Engineer: The target is a fluoroacetyl-CoA-specific thioesterase-like domain-containing protein from Actinomycetes.

Target sequence: MQHEVTDADTAVTVGSGDVPVLATPRLIAWLEAATVRAAASFTGSGQTTVGTAVRVRHLRATPVGGRVEVSAEASASVAGGRLTFAVQAVDGSGRLVATGEIDRAVVDRQQFLARTADPAAGR

Starting nanobody, numbered sequentially: QVQLQESGGGLVQPGGSLRLSCAASGTISSINSLGWYRQAPGKERELVASIFRFGTTNYAESVEGRFTISRDNVKNTLYLQMNSLKPEDTAMYYCRDINGESWGQGTQVTVSS

Backbone model:
């Protein structure tokens, strides 16, 4: 997935810092969206995935107008529907911008939403 | 430490094909993402294609549909099949362990009539 950094994506605008370069939380959101796409083959009818952990290093700043390509690949699954994705971001010059892992859990959509509306019901 | 060695470059006519190889050795169990980069004279290195351990690929727009990246995890070898070559593909081509930041020596590809 390719993204161009806009003023709205910067740390100063997002509130995660005081510099006008791509904000780490915005980059993590782009990486997580790539894991949503990569997770599609692990879900059945009525299922979705939710993010549960992020282990990402943001290694290089990207200015406004810079381009970032994000990608994800499923690298492990464990009992109980937990998925681990290897994630990577590279810039328009092919330099590594970010690397790491993101975990997702496979859940039933309706059951998950019902638990968040009434936490006691999620027992 | 990962060591990388490219081969398969050469001189080819426009419309021709080449296949590049890159042998990986050393602490290769830590390699997750491998890539081919290229550098034309007077330009910065650019990512041409990358491949994750289990086969997920990514391509630069300028080579999509013409180049195919693949890897053999048993032989620890990365490949780049280059078809329909154009003069603008002329560059030194480098293999890289993207996450570990190791580079190969490079192999020259020249596309000229």
């Amino acid at each position: 997935m390719q993204h161009e950094v806009t003023d709205a994506d910067t740390a100063v605008t997002v509130g995660s810092g005081d510099v006008p370069v791509l904000a780490t939380p915005r980059l993590i959101a782009w990486l997580e969206a790539a894991t949503v796409r990569a997770a599609a083959s692990f879900t059945g009818s009525g299922q979705t995935t939710v993010g549960t952990a992020v282990r990402v290093r943001h290694l290089r700043a990207t200015p406004v107008g810079g381009r970032v390509e994000v990608s994800a690949e499923a690298s492990a699954s464990v009992a109980g529907g937990r998925l681990t994705f290897a994630v990577q971001a590279v810039d328009g010059s092919g330099r590594l911008v970010a690397t790491g892992e993101i975990d997702r859990a496979v859940v039933d959509r309706q059951q998950f939403l019902a638990r968040t509306a009434d936490p006691a019901a999620g027992r | 430490q990962v060591q990388l060695q490219e081969s398969g470059g050469g001189l080819v006519q426009p419309g021709g094909s080449l296949r590049l190889s890159c042998a990986a050795s050393g602490t290769i169990s830590s390699i997750n993402s491998l890539g081919w980069y290229r550098q034309a004279p007077g330009k910065e290195r650019e990512l041409v294609a990358s491949i994750f351990r289990f086969g997920t690929t990514n391509y630069a727009e300028s080579v999509e549909g013409r180049f195919t990246i693949s890897r053999d995890n048993v032989k620890n070898t990365l490949y780049l099949q280059m078809n329909s070559l154009k003069p603008e593909d002329t560059a030194m081509y480098y293999c890289r362990d993207i996450n570990g930041e190791s580079w190969g020596q490079g192999t020259q590809v020249t596309v000229s009539s």

Analyst: All the structures and binding outcomes here come from computation, not measurement.

Engineer: What does F52I+F54S do in the binder's CDR2?

Analyst: F52 rests against target S71, E73, A86 and Q88. F54 lies on target E73 and S75, with its backbone hydrogen-bonded to E73. Predicted binding is weaker, and the variant has no reliable pose. Removing both rings probably costs packing, but their effects can't be separated.

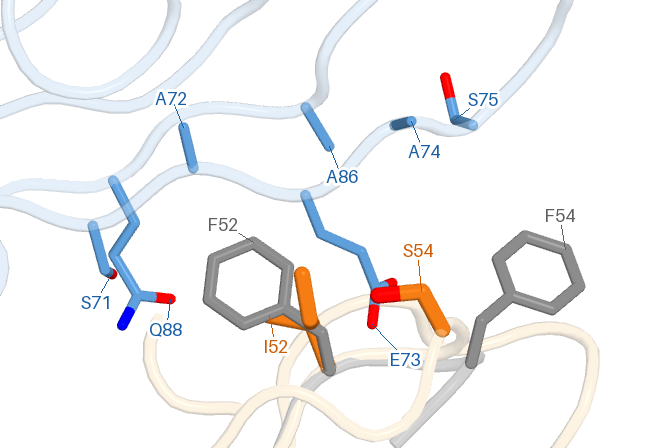
F52I+F54S is overlaid on the parent's pose near target S71, E73, S75, A86 and Q88, with old side chains gray, new ones orange and target residues blue. The close-ups each come from a single predicted structure, whose polar contacts are dashed; a bond that most other predictions lack is treated as absent in the text.

Engineer: And N32F, in CDR1?

Analyst: N32 only grazes target A86. The variant ranks lower than the parent sequence, and its placement is uncertain. A rigid ring may fit this spot poorly.

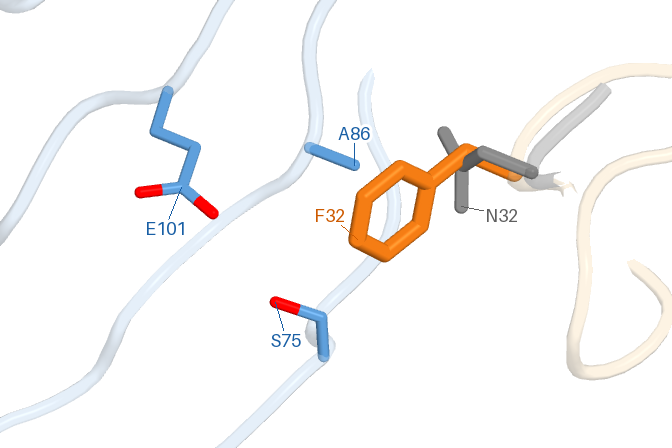
N32F is overlaid on the parent's pose beside target S75, A86 and E101.

Engineer: What about S33A next door?

Analyst: S33 hydrogen-bonds to target Q88. Predicted affinity falls sharply, and no dependable pose emerges. Alanine lacks only the hydroxyl, which suggests that this bond is an anchor.

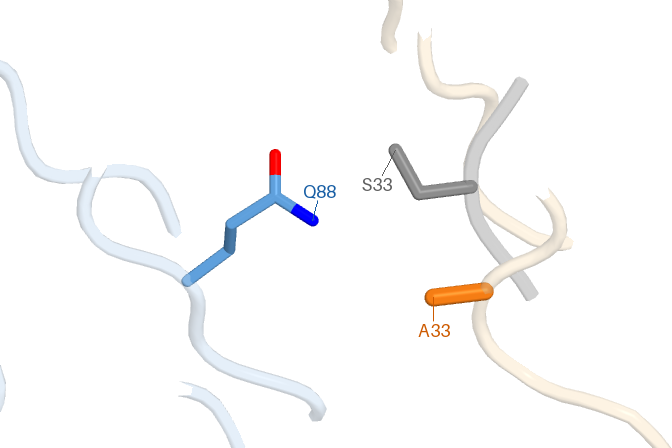
S33A is shown with target Q88.

Engineer: How does G55E fare in CDR2?

Analyst: G55 bonds to target E73 through its backbone. This variant scores below the parent sequence, with no trustworthy pose. The loop may need glycine's flexibility, and a carboxylate could also repel E73.

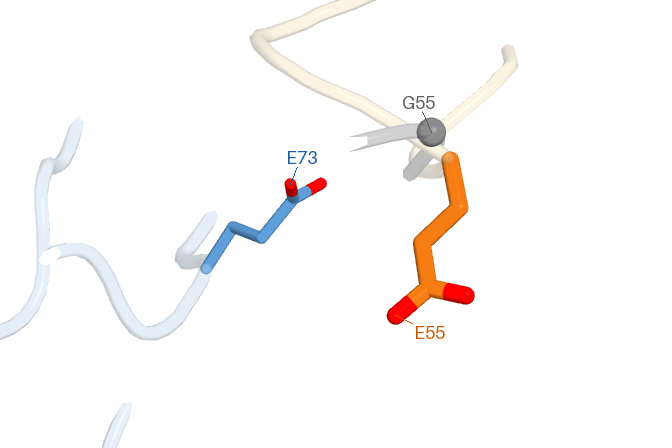
G55E is shown with target E73.

Engineer: What happens with F52Y?

Analyst: The F52 ring covers target S71, E73, A86 and Q88. Predicted binding is much weaker, and the binder's position is unresolved. The added hydroxyl plausibly has no room, or becomes buried without a partner.

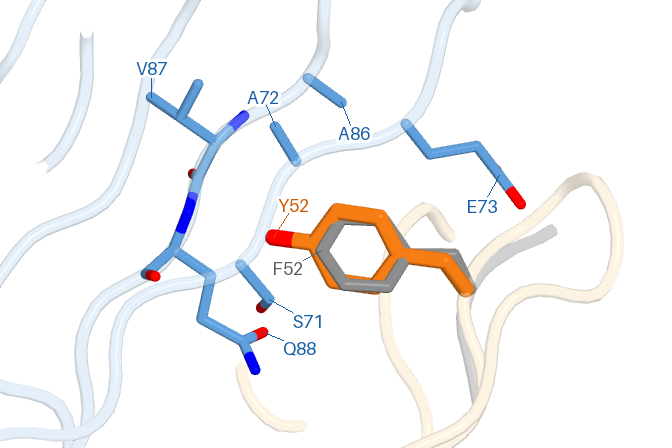
F52Y is overlaid on the parent's pose among target S71, A72, E73, A86, V87 and Q88.

Engineer: And N32D?

Analyst: This replaces the amide that brushes target A86 with a carboxylate. It ranks far lower and yields no convincing pose. Negative charge probably suits neither the nonpolar A86 nor the target's nearby E101.

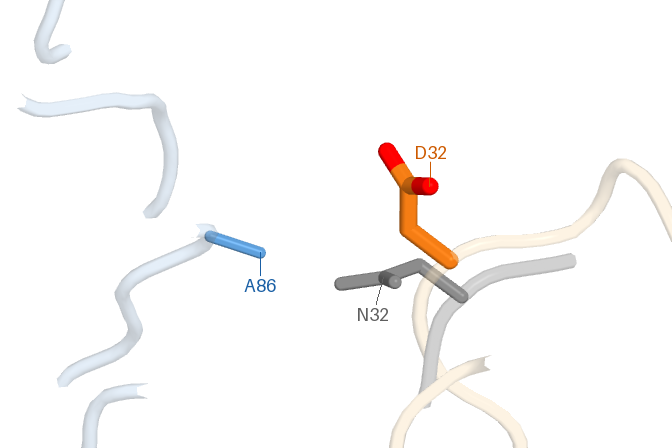
N32D is shown with target A86.

Engineer: What about N32L?

Analyst: The parent sequence still has asparagine skimming target A86. With leucine, predicted affinity rises, so N32L is carried forward. L32 packs against A86, although the hydrogen bond from binder E44 to target S93 disappears. A nonpolar side chain more pliable than phenylalanine seems to fit against A86's methyl group.

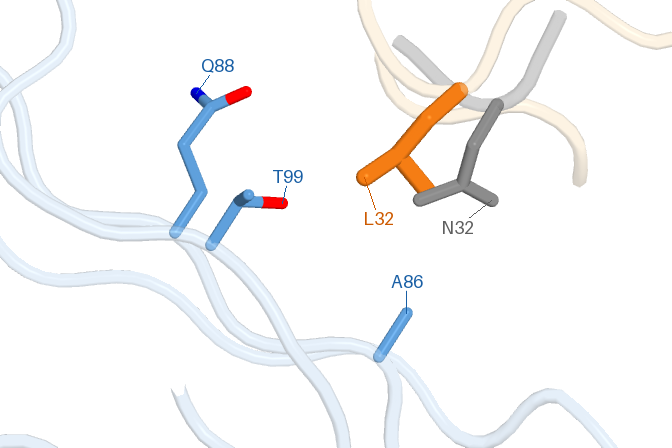
N32L is shown with target A86, Q88 and T99.

Engineer: How does I98L do in CDR3?

Analyst: I98 lightly touches target Q88, V90 and L96. The variant scores below the parent sequence. L98 grazes only Q88 and L96, while binder N99 regains a hydrogen bond to target T99. Shifting the branch point may spoil the fit near V90, but such faint contacts explain little.

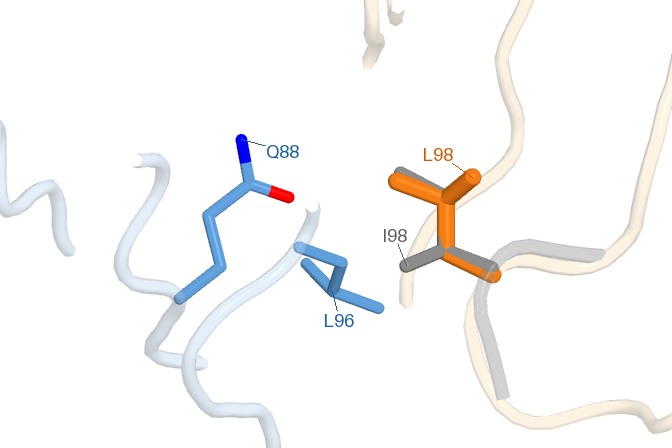
I98L is shown near target Q88 and L96, with the old binder overlaid on the new pose.

Engineer: What comes of T57A+N99E?

Analyst: Binder T57, in CDR2, has no lasting target contact, and N99 leans on target L96. Predicted binding is stronger, and both changes join the parent sequence. A57 also lacks steady contact, while E99 packs against target L96 and T99 and hydrogen-bonds to T99. Binder L32 now meets target Q88, and framework L47 meets target V90. Glutamate's reach and the target's nearby R57 could explain the gain, but neither change is tested alone.

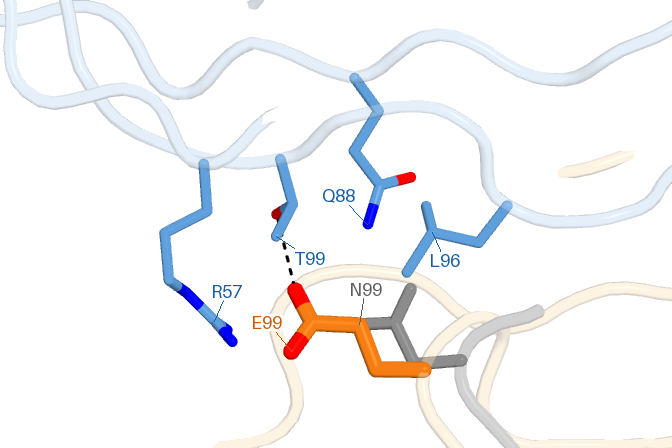
N99E is shown with target R57, Q88, L96 and T99.

Engineer: And L32R?

Analyst: L32 sits against target A86 and Q88. The variant ranks higher and becomes the parent sequence. R32 packs on target A86 and G100, and hydrogen-bonds to T99 and the G100 backbone. Binder S50 gains a bond to target Q88, F52 reaches target V87 and I98 settles on target L96, while framework Y37 loses hold of target G94. Arginine's stem likely does leucine's job while its tip reaches polar partners.

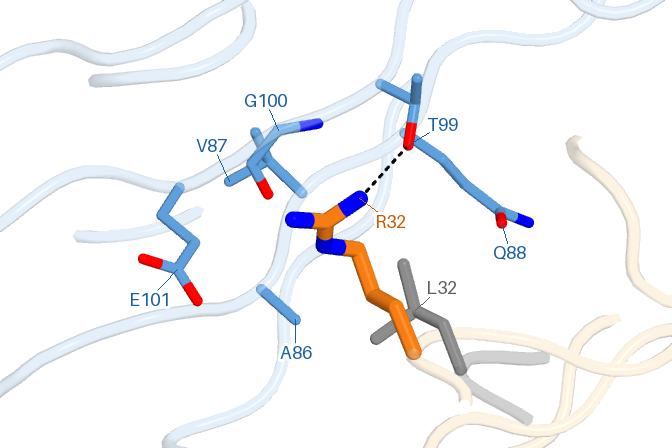
L32R is shown with target A86, V87, Q88, T99, G100 and E101.

Engineer: What does F54R do?

Analyst: F54 lies over target E73 and S75, with a backbone bond to E73. Predicted affinity is about the same, so F54 stays. Arginine reproduces those contacts without forming a salt bridge, suggesting that the ring is dispensable.

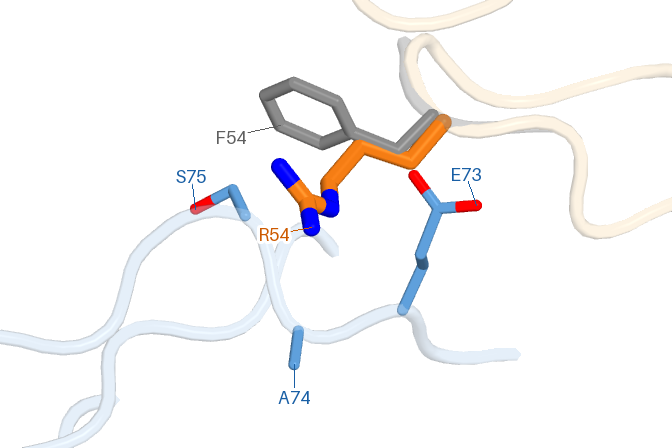
F54R is shown with target E73, A74 and S75.

Engineer: And R53F beside it?

Analyst: Binder R53 bonds to target E73 through its backbone. The variant scores far below the parent sequence. That bond survives, while binder R32 trades its bond to the target's G100 backbone for a salt bridge with E101. These contacts don't explain so large a drop. Arginine may support the loop's shape or complement the acidic surface.

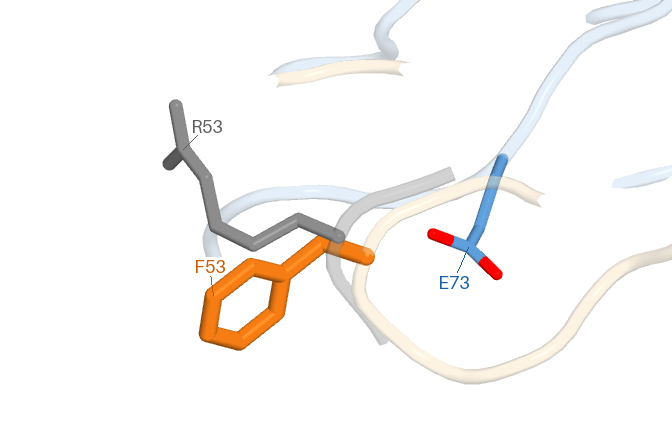
R53F is shown with target E73.

Engineer: What about G55S?

Analyst: G55 contributes its backbone bond to target E73. Predicted binding is weaker with serine. The bond remains, but binder R32 loses its bond to the target's G100 backbone. Since glutamate also ranks lower here, the turn probably favors having no side chain.

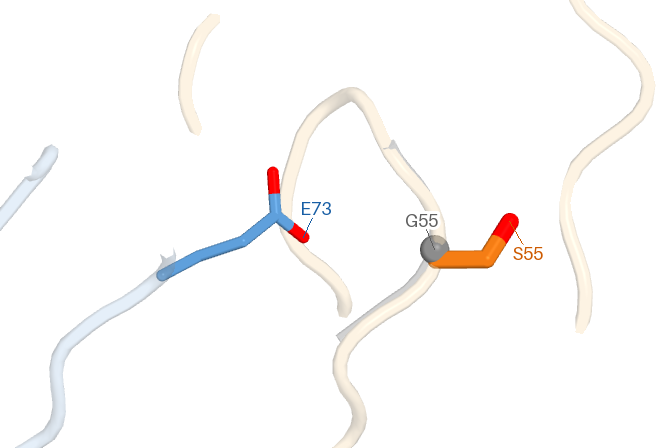
G55S is shown with target E73.

Engineer: How does I98M fare?

Analyst: In the current parent sequence, I98 packs against target L96. Predicted affinity rises, and I98M is kept. M98 only brushes target Q88, V90 and L96, but binder R32 gains a salt bridge to target E101, and Y37 recovers its bond to the target's G94 backbone. Unbranched methionine may let the surrounding interface settle in a way that isoleucine and leucine don't.

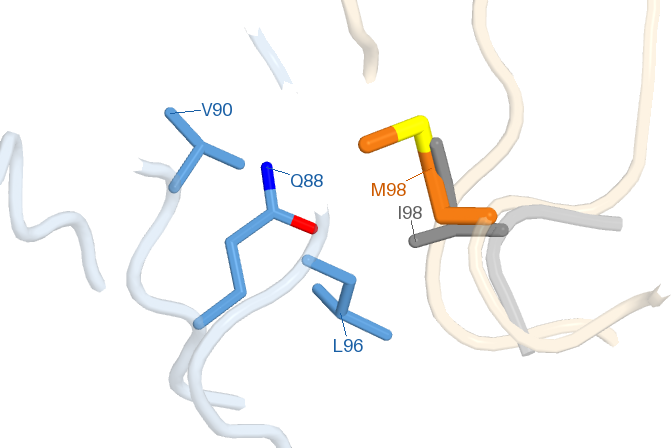
I98M is shown with target Q88, V90 and L96.

Engineer: And S50H, in CDR2?

Analyst: S50 hydrogen-bonds to target Q88. The variant ranks level with the parent sequence, which keeps serine. Histidine makes the bond too. Binder M98 gains packing on target Q88 and E99 on target L96, but R32 loses its salt bridge to target E101, so the effects may cancel.

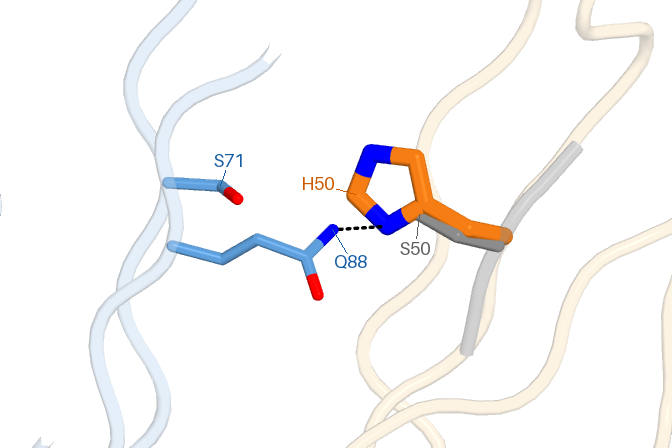
S50H is shown with target S71 and Q88.

Engineer: What happens with F54L?

Analyst: F54 still covers target E73 and S75 and bonds to E73 through its backbone. Predicted binding is essentially unchanged, and F54 is retained. Leucine keeps the same contacts, as arginine does, so the backbone and some side-chain bulk appear sufficient.

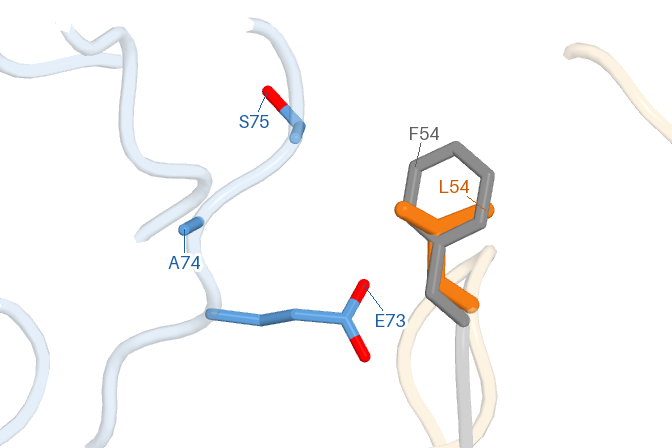
F54L is shown with target E73, A74 and S75.

Engineer: Which design ranks highest overall?

Analyst: The one carrying N32R+T57A+I98M+N99E. It scores far above the starting nanobody, and its interface is predicted with confidence.

Final sequence: QVQLQESGGGLVQPGGSLRLSCAASGTISSIRSLGWYRQAPGKERELVASIFRFGTANYAESVEGRFTISRDNVKNTLYLQMNSLKPEDTAMYYCRDMEGESWGQGTQVTVSS

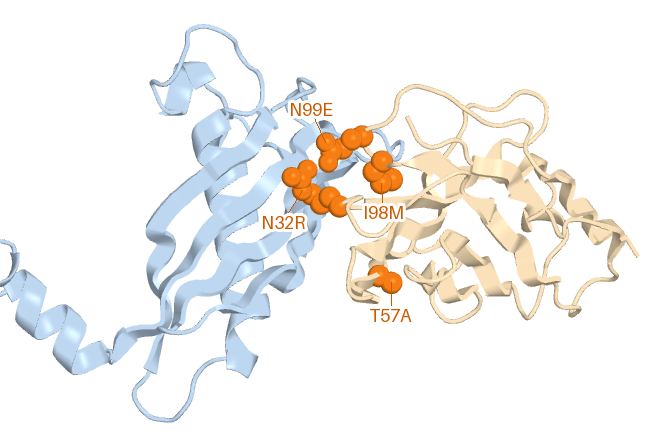
The final complex has the target in pale blue and the binder in pale orange, with side chains that differ from the start as orange spheres.

Engineer: So what does this target want from a binder?

Analyst: The predictions favor a binder that covers the target's strands around E73, A86, Q88 and T99. Target E73 takes hydrogen bonds from the backbone of binder residues 53 to 56 and from the T56 side chain. That loop does best with arginine at 53 and glycine at 55, while 54 accepts phenylalanine, leucine or arginine. Beside it, F52 lays an unsubstituted ring across target S71 to E73 and A86 to Q88. Target Q88 favors hydrogen-bonding partners: serine at binder position 33, and serine or histidine at 50.

Position 32 favors a long, positive side chain that packs on target A86 and reaches T99, G100 and E101. In CDR3, flexible methionine is preferred at 98, and E99, introduced together with A57, ends up bonded to target T99 and salt-bridged to target R57. Framework Y37 and L47 hold the edge at target G94 and V90.

The predictions argue against aspartate or phenylalanine at binder position 32, losing the hydroxyl at 33, adding one at 52, phenylalanine at 53, serine or glutamate at 55, leucine at 98, and shrinking 52 and 54 together.